# Antibody Fv designs against a bacterial YjdM C-terminal domain protein

## The starting design

The starting design is an antibody Fv modelled against a bacterial protein containing a YjdM C-terminal domain. Residues are numbered sequentially along each chain, not by an antibody scheme.

Target: MEEMKVVDSNWNELVAGDSITVIQNLKPKWAKDIKKGTAVKNIRLVAGDPELIEGRVEGVVMYLKTCFVKKLTKK

Starting Fv: VH: EVKLVESGGGLVQPGGSLKLSCATSGFDMRRSRMYWVRQNSEKRLEWVAFITGSGDEKFYADIVKGRFTISRDNAKNTLYLQMSRLKSEDTAMYYCTRREIPVVEPESQEDDADDWGQGTLVTVSA VL: DIQMTQTTSSLSASLGDRVTISCRASQDVKKLVNWYQQKPDGTVKLLIFYASKLESGVPSRFSGSGSGTDYSLTISNLEQEDIATYFCQQYYDDSPTFGGGTKLEIL

A model of the two together, with the target as the first chain:
Amino acid sequence: MEEMKVVDSNWNELVAGDSITVIQNLKPKWAKDIKKGTAVKNIRLVAGDPELIEGRVEGVVMYLKTCFVKKLTKK
Amino acid sequence: EVKLVESGGGLVQPGGSLKLSCATSGFDMRRSRMYWVRQNSEKRLEWVAFITGSGDEKFYADIVKGRFTISRDNAKNTLYLQMSRLKSEDTAMYYCTRREIPVVEPESQEDDADDWGQGTLVTVSA
Amino acid sequence: DIQMTQTTSSLSASLGDRVTISCRASQDVKKLVNWYQQKPDGTVKLLIFYASKLESGVPSRFSGSGSGTDYSLTISNLEQEDIATYFCQQYYDDSPTFGGGTKLEIL
């Protein structure tokens, strides 16, 4: 049985529609650097890959490793 | 290593339909945005449609909305473009292209992440 | 849609020259601009991404610059193999439009 559970860097479950913050500086290839603390809203899950989420940052869609994100629970 | 091979082009009358295929290999199609781009006889490039790596979202140029449908079969590594109600303006070389969706890292990496097929010709003529 | 305008459709130059090809966006595209080369045989190759970053394997005589709405591709020390048509493309939104192209001819 392969149940795919997607969790953030603190082992909190992530589901599509969640918001997250980035927990360290990241350097995407084709876009502006992402500063620690940047919020990403309305994430999507990546089918077949529980270590990734899909997020849009300043107009650019990219994959974020779940070990670099923290779930936002309330604004 | 990366290969994109388009097929299914041909001659069709106005109002007709065609289905284009793009066979892919050498990369993970689930991690790529896949595109159809066309080039007309005046050599203008025009994006036609793209589909996200998940396949949940599809985007179309205004001039093809309602007539064309992009789809992908990740198990078969194949991208499709279903074209219907074809017009003479749709005559073009149709390219299958890919853009790798970047996995964001703490350090920047500069890799080749943009690949184009050789194209398949669609001619719409009475 | 965001319009990408290459006002120069054709450009002639000599071997060894420096040429600059311009591209203007109808709105700020935040440097999310590609430059493509299409050789006479029809093959298309990405040269520059993010306005100024050189794709792997592309000769260093190619460079890109710009921000906001104004972008350019520069080819230094022009060589015979650089005969091609050059297209800019924005990828700021979900309608990744191309410029009209600039054909480079060698005198």

The long CDR-H3 lies along the target's Met62–Lys65 strand, where heavy-chain Pro102 and Val104 make backbone hydrogen bonds with target Tyr63. The light chain meets the target's Lys29–Ala31 loop. Salt bridges join heavy-chain Arg31, Asp56 and Glu105 to target Asp49, Arg44 and Lys65, respectively, and light-chain Asp94 to target Arg56.

All structures and outcomes here come from computation, not experiment. Each design is built on and compared with the reference, the best design up to that point.

## Design 1: heavy-chain Arg99→Leu, Val103→Tyr and Asp111→Tyr

These CDR-H3 mutations give a poorer predicted binder. Originally, Val103 rests against target Leu52, Tyr63 and Lys65, while Arg99 and Asp111 only graze target Trp30 and Lys29. The mutant cannot be placed reliably, so no single cause emerges.

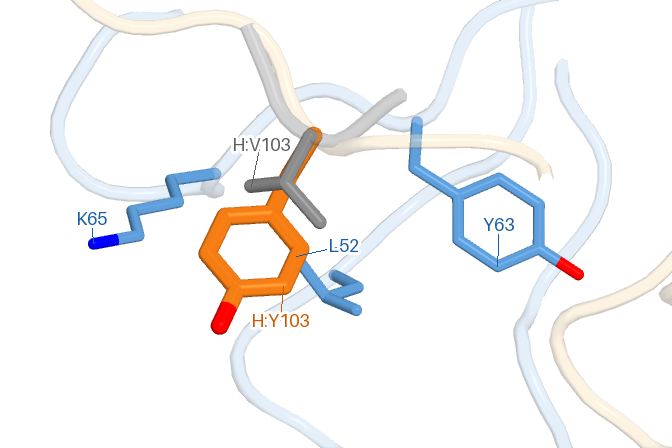
Heavy-chain Val103→Tyr beside target Leu52, Tyr63 and Lys65, with the old side chain gray, the new one orange and target residues blue. The close-ups each come from a single predicted structure, whose polar contacts are dashed; the discussion ignores those that don't recur across predictions.

## Design 2: heavy-chain Pro102→Glu

With glutamate at this CDR-H3 position, computed binding goes up sharply. Glu102 keeps proline's backbone bond to target Tyr63, adds contact with target Pro28 and Lys29, and hydrogen-bonds to the backbone of target Lys29 and Trp30. A carboxylate can accept bonds from backbone amides, as proline's ring cannot, which probably anchors this loop. The light chain also gains contacts, and this design becomes the reference.

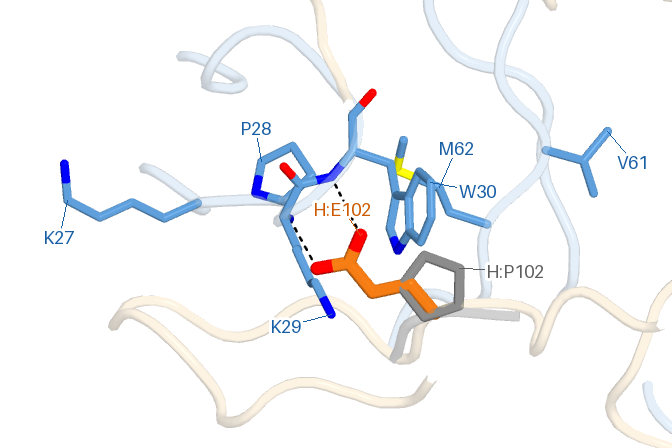
Heavy-chain Pro102→Glu with target Lys27–Trp30, Val61 and Met62.

## Design 3: heavy-chain Glu102→Tyr and Asp111→Asn, light-chain Leu32→Ile

This combination underperforms badly in silico, and no dependable binding mode emerges. It removes the Glu102 carboxylate and Asp111's salt bridge to target Lys29, and reshapes the CDR-L1 residue touching target Val60. Losing the Glu102 anchor is a plausible cause, though it is not isolated.

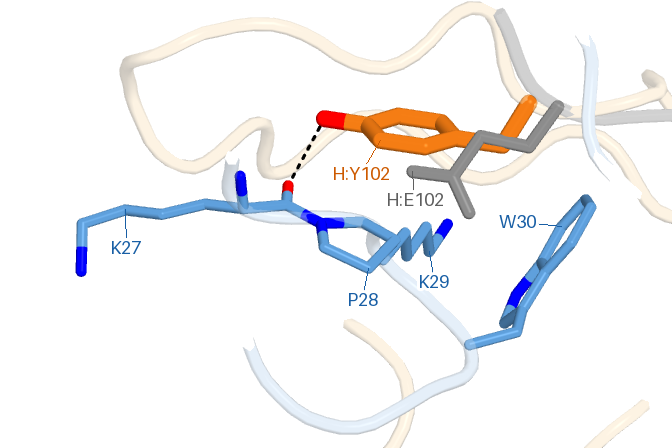
Heavy-chain Glu102→Tyr with target Lys27–Trp30.

## Design 4: light-chain Tyr91→Trp

The modelled interface deteriorates greatly with tryptophan in this CDR-L3 position. Tyr91 touches target Val60 and hydrogen-bonds to the backbone of target Trp30. Tryptophan contacts both residues but loses the bond, suggesting that a larger ring cannot replace a well-placed hydroxyl.

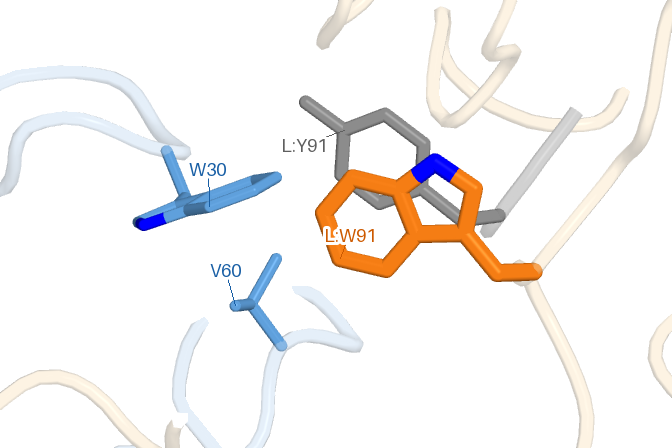
Light-chain Tyr91→Trp with target Trp30 and Val60.

## Design 5: light-chain Lys53→Thr

Threonine at this CDR-L2 position leaves computed binding essentially unchanged. Lysine's hydrogen bond to the backbone of target Lys29 disappears, and threonine finds no lasting contact. That bond appears dispensable, and the reference keeps lysine.

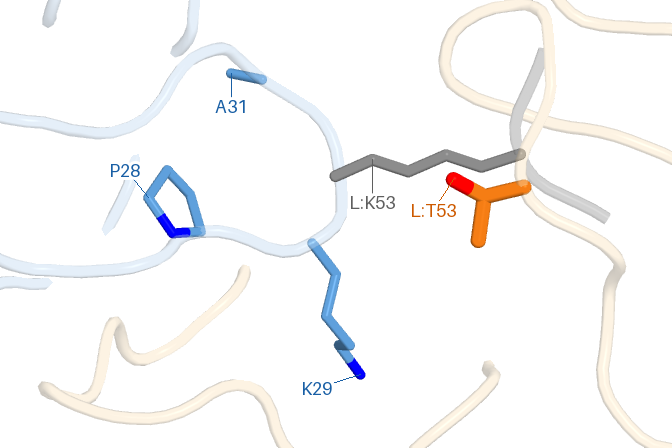
Light-chain Lys53→Thr with target Pro28, Lys29 and Ala31.

## Design 6: light-chain Leu32→Tyr

This CDR-L1 mutation is expected to enhance affinity. Leucine touches only target Val60, whereas tyrosine also reaches target Ala31 and Glu58 and hydrogen-bonds to the latter. A ring with a polar tip seems to suit this partly hydrophobic, partly acidic patch. Nearby, light-chain Tyr91 and Tyr92 gain contact with target Trp30 and Glu58, respectively. Tyr32 joins Glu102 in the reference.

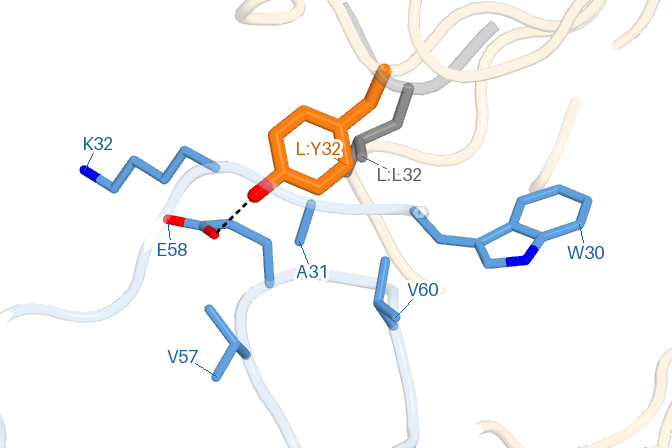
Light-chain Leu32→Tyr with target Trp30–Lys32, Val57, Glu58 and Val60.

## Design 7: heavy-chain Val104→Ala

Alanine at this CDR-H3 position makes a far poorer predicted binder. Valine nestles among target Leu26, Pro28, Met62 and Leu64, but alanine reaches only Leu26. The backbone bond to target Tyr63 survives, so an underfilled hydrophobic pocket is the likely cost.

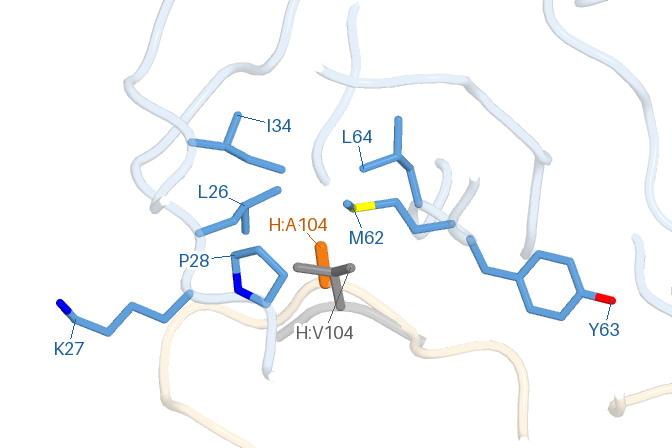
Heavy-chain Val104→Ala amid target Leu26–Pro28, Ile34 and Met62–Leu64.

## Design 8: heavy-chain Val103→Phe and Glu107→Gly, light-chain Tyr92→Leu

Computed binding goes down steeply with these mutations, and the complex has no reliable arrangement. In the reference, Tyr92 lies against target Glu58 and shares a backbone bond with target Gly59, while Glu107 only brushes target Lys27. As in design 1, an aromatic ring replaces Val103. It may crowd the target strand, but neither design tests that alone.

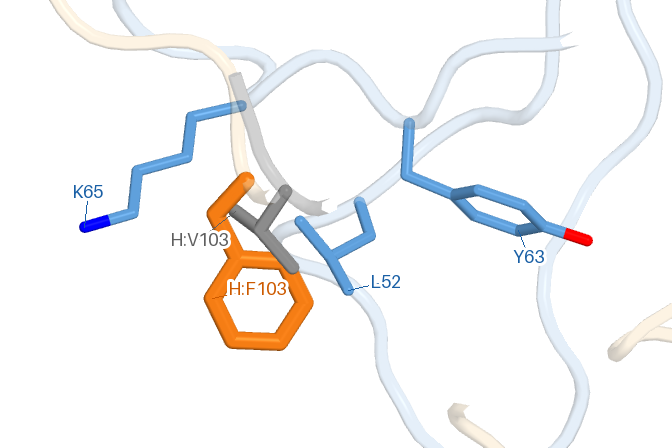
Heavy-chain Val103→Phe with target Leu52, Tyr63 and Lys65.

## Design 9: heavy-chain Val104→Ile and Glu110→Asp, light-chain Asn34→Leu

Together, these substitutions are expected to reduce affinity. Ile104 keeps valine's pocket contacts, Asp110 stays as marginal to target Lys29 as glutamate was, and Leu34 in CDR-L1 makes fuller contact with target Trp30. Light-chain Tyr50 loses a backbone-directed hydrogen bond to target Lys32, but the contacts offer no clear explanation.

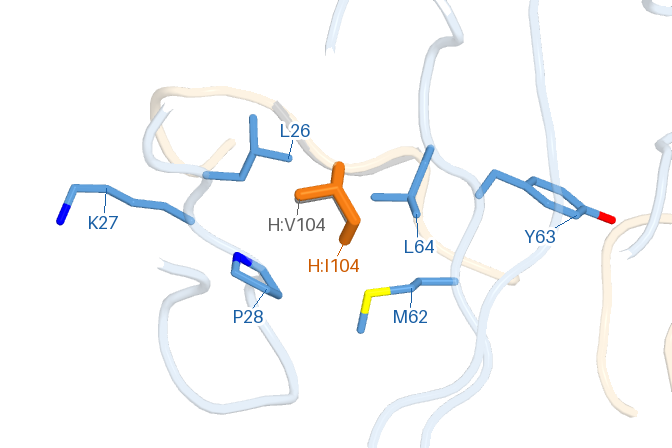
Heavy-chain Val104→Ile amid target Leu26–Pro28 and Met62–Leu64.

## Design 10: heavy-chain Ser108→Ile

Isoleucine at this CDR-H3 position underperforms by a wide margin in silico. Serine hardly reaches target Lys27, while isoleucine leans on both Lys27 and Lys29. Elsewhere, heavy-chain Arg30 loses its bond to target Tyr63, and heavy-chain Arg33 loses target Gly59 and Val61. The local gain may come with a shift in how this particular Fv sits.

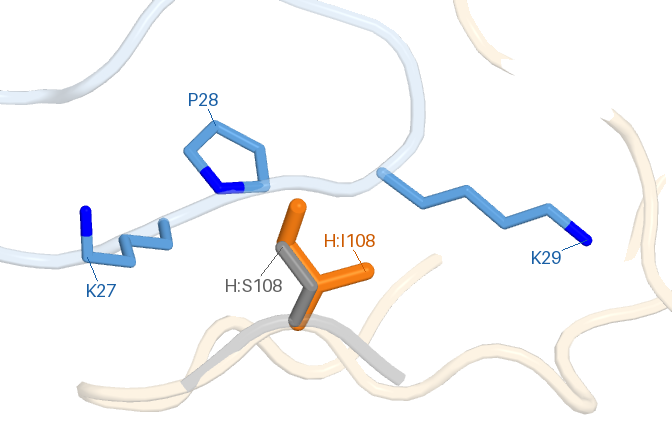
Heavy-chain Ser108→Ile with target Lys27–Lys29.

## Design 11: light-chain Lys53→Tyr

With tyrosine here, the modelled interface deteriorates markedly. The bond to target Lys29 goes and no stable contact replaces it, but threonine lost that bond harmlessly. The bulky ring may instead disturb its neighbours: light-chain Tyr50 loses its bond to target Lys32, and light-chain Tyr91 its close fit against target Trp30.

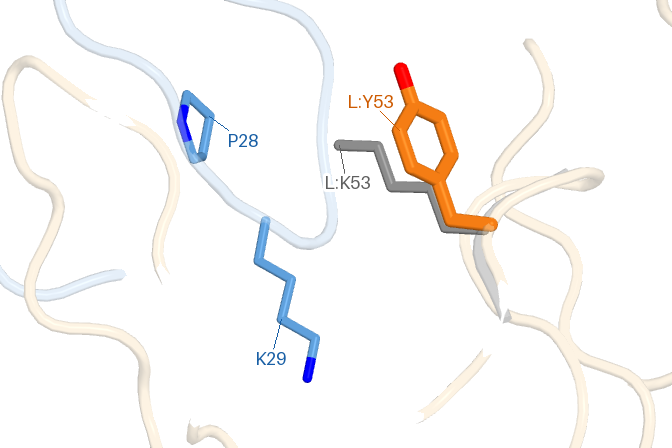
Light-chain Lys53→Tyr with target Pro28 and Lys29.

## Design 12: heavy-chain Thr52→Glu and Ser108→Ile, light-chain Phe49→Tyr

This set yields a better predicted binder. In CDR-H2, Thr52 has no lasting contact, whereas Glu52 forms a salt bridge with target Arg56 and touches target Val61. Ile108 rests on target Lys27, and framework Tyr49 keeps phenylalanine's contacts with target Lys29 and Trp30.

The new acid may ease repulsion between heavy-chain Arg33 and target Arg56, although its contribution is not isolated. Ile108 was unfavorable alone, so its effect either depends on context or is outweighed. All three mutations enter the reference.

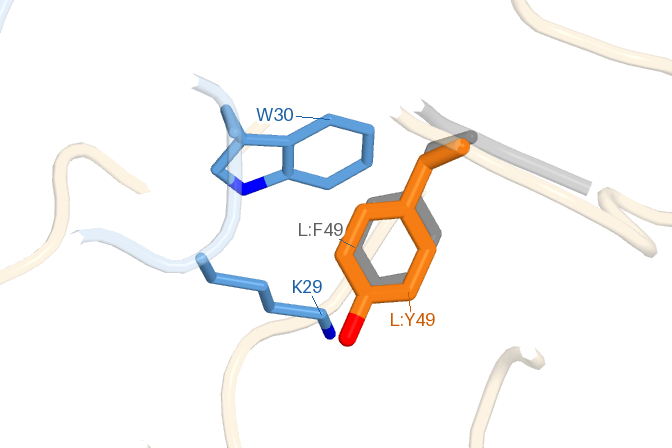
Light-chain Phe49→Tyr with target Lys29 and Trp30.

## Design 13: heavy-chain Glu100→Leu, light-chain Tyr32→Arg and Asp94→Trp

A large drop in computed binding follows these mutations. Leu100, like glutamate, only skims target Trp30. Arg32 gains a salt bridge with target Glu58 but gives up target Ala31. Trp94 in CDR-L3 finds no steady partner, and target Arg56 loses its salt bridges to both Asp94 and heavy-chain Glu52. Leaving that charge unpaired could contribute, though the mutations cannot be separated.

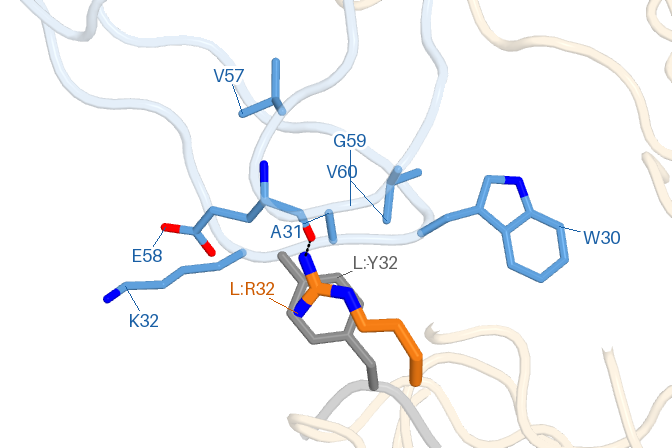
Light-chain Tyr32→Arg with target Trp30–Lys32 and Val57–Val60.

## Design 14: heavy-chain Phe59→His

Histidine at this CDR-H2 position performs about as well as the reference in silico. Phenylalanine only grazes target Arg56 and histidine makes no consistent contact, so little seems at stake. Phe59 stays.

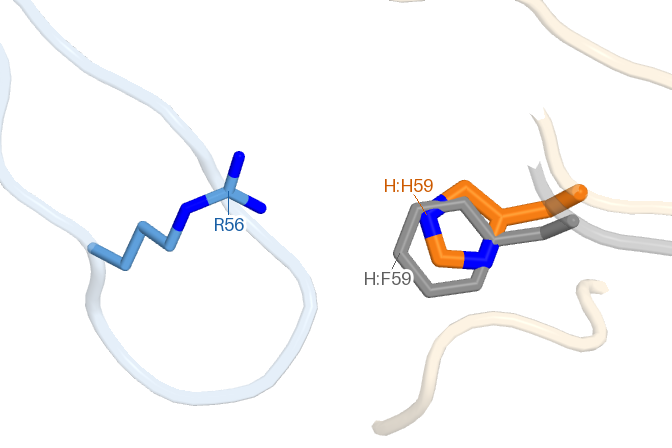
Heavy-chain Phe59→His near target Arg56.

## Design 15: heavy-chain Val103→Gly

Removing this side chain is expected to reduce affinity severely. Valine's close contacts with target Leu52, Tyr63 and Lys65 become faint, and glycine may also loosen CDR-H3. Elsewhere, heavy-chain Arg31 loses target Tyr63, and heavy-chain Glu52 comes close to the like-charged target Glu54, suggesting a wider shift.

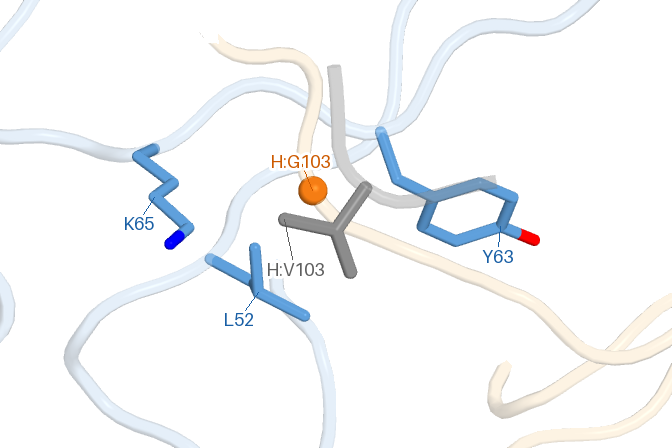
Heavy-chain Val103→Gly with target Leu52, Tyr63 and Lys65.

## Design 16: heavy-chain Phe59→Tyr

The modelled interface holds steady with the added hydroxyl. Tyrosine, like phenylalanine, scarcely reaches target Arg56, consistent with a peripheral position. The reference is unchanged.

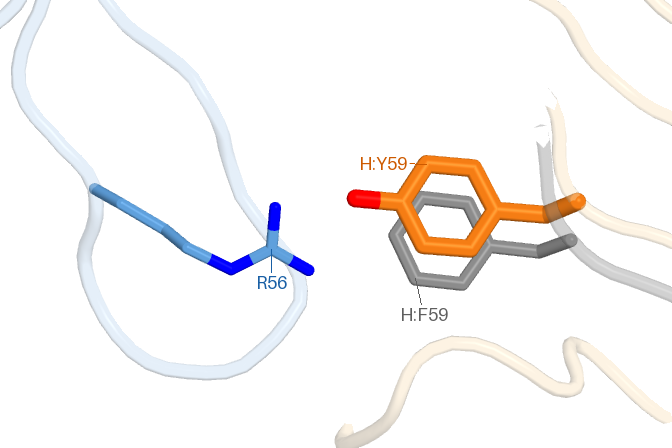
Heavy-chain Phe59→Tyr near target Arg56.

## The final design

Design 12 is the best overall, a far better predicted binder than the start, with a confidently modelled interface. It carries heavy-chain Thr52→Glu, Pro102→Glu and Ser108→Ile, and light-chain Leu32→Tyr and Phe49→Tyr.

Final Fv: VH: EVKLVESGGGLVQPGGSLKLSCATSGFDMRRSRMYWVRQNSEKRLEWVAFIEGSGDEKFYADIVKGRFTISRDNAKNTLYLQMSRLKSEDTAMYYCTRREIEVVEPEIQEDDADDWGQGTLVTVSA VL: DIQMTQTTSSLSASLGDRVTISCRASQDVKKYVNWYQQKPDGTVKLLIYYASKLESGVPSRFSGSGSGTDYSLTISNLEQEDIATYFCQQYYDDSPTFGGGTKLEIL

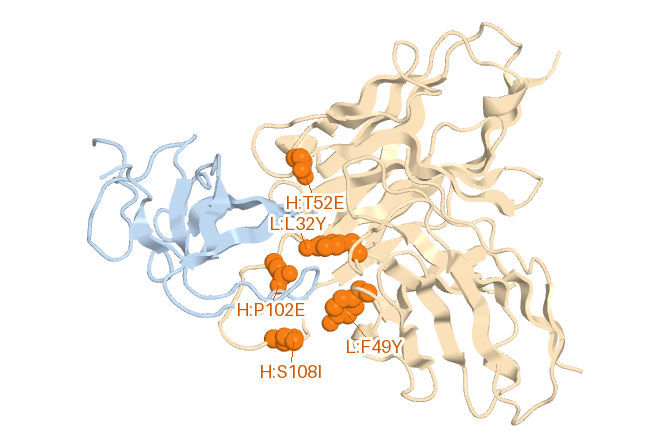
The final complex, with the target pale blue, the binder pale orange and side chains that differ from the start as orange spheres.

## What this target wants from a binder

The predictions favor a CDR-H3 that pairs its backbone with target Tyr63 and holds the target's Lys29–Trp30 backbone through glutamate at heavy-chain 102. They favor compact hydrophobic side chains next to it: valine at heavy-chain 103 against target Leu52, Tyr63 and Lys65, and valine at 104 in the pocket lined by target Leu26, Pro28, Met62 and Leu64.

On the light chain, they favor tyrosines that combine ring contact with a hydrogen bond, at 32 toward target Glu58 and at 91 toward target Trp30. Acids at heavy-chain 52 and light-chain 94 appear to suit target Arg56, though that evidence comes from combined mutations. Heavy-chain 59 tolerates each aromatic residue tried.

The models argue against shrinking heavy-chain 103 or 104, and against tryptophan at light-chain 91 or tyrosine at light-chain 53. Less certainly, they disfavor aromatic rings at heavy-chain 102 and 103. Added local contact can come with losses elsewhere, as heavy-chain Ile108 shows on its own, so each mutation needs judging across the whole interface.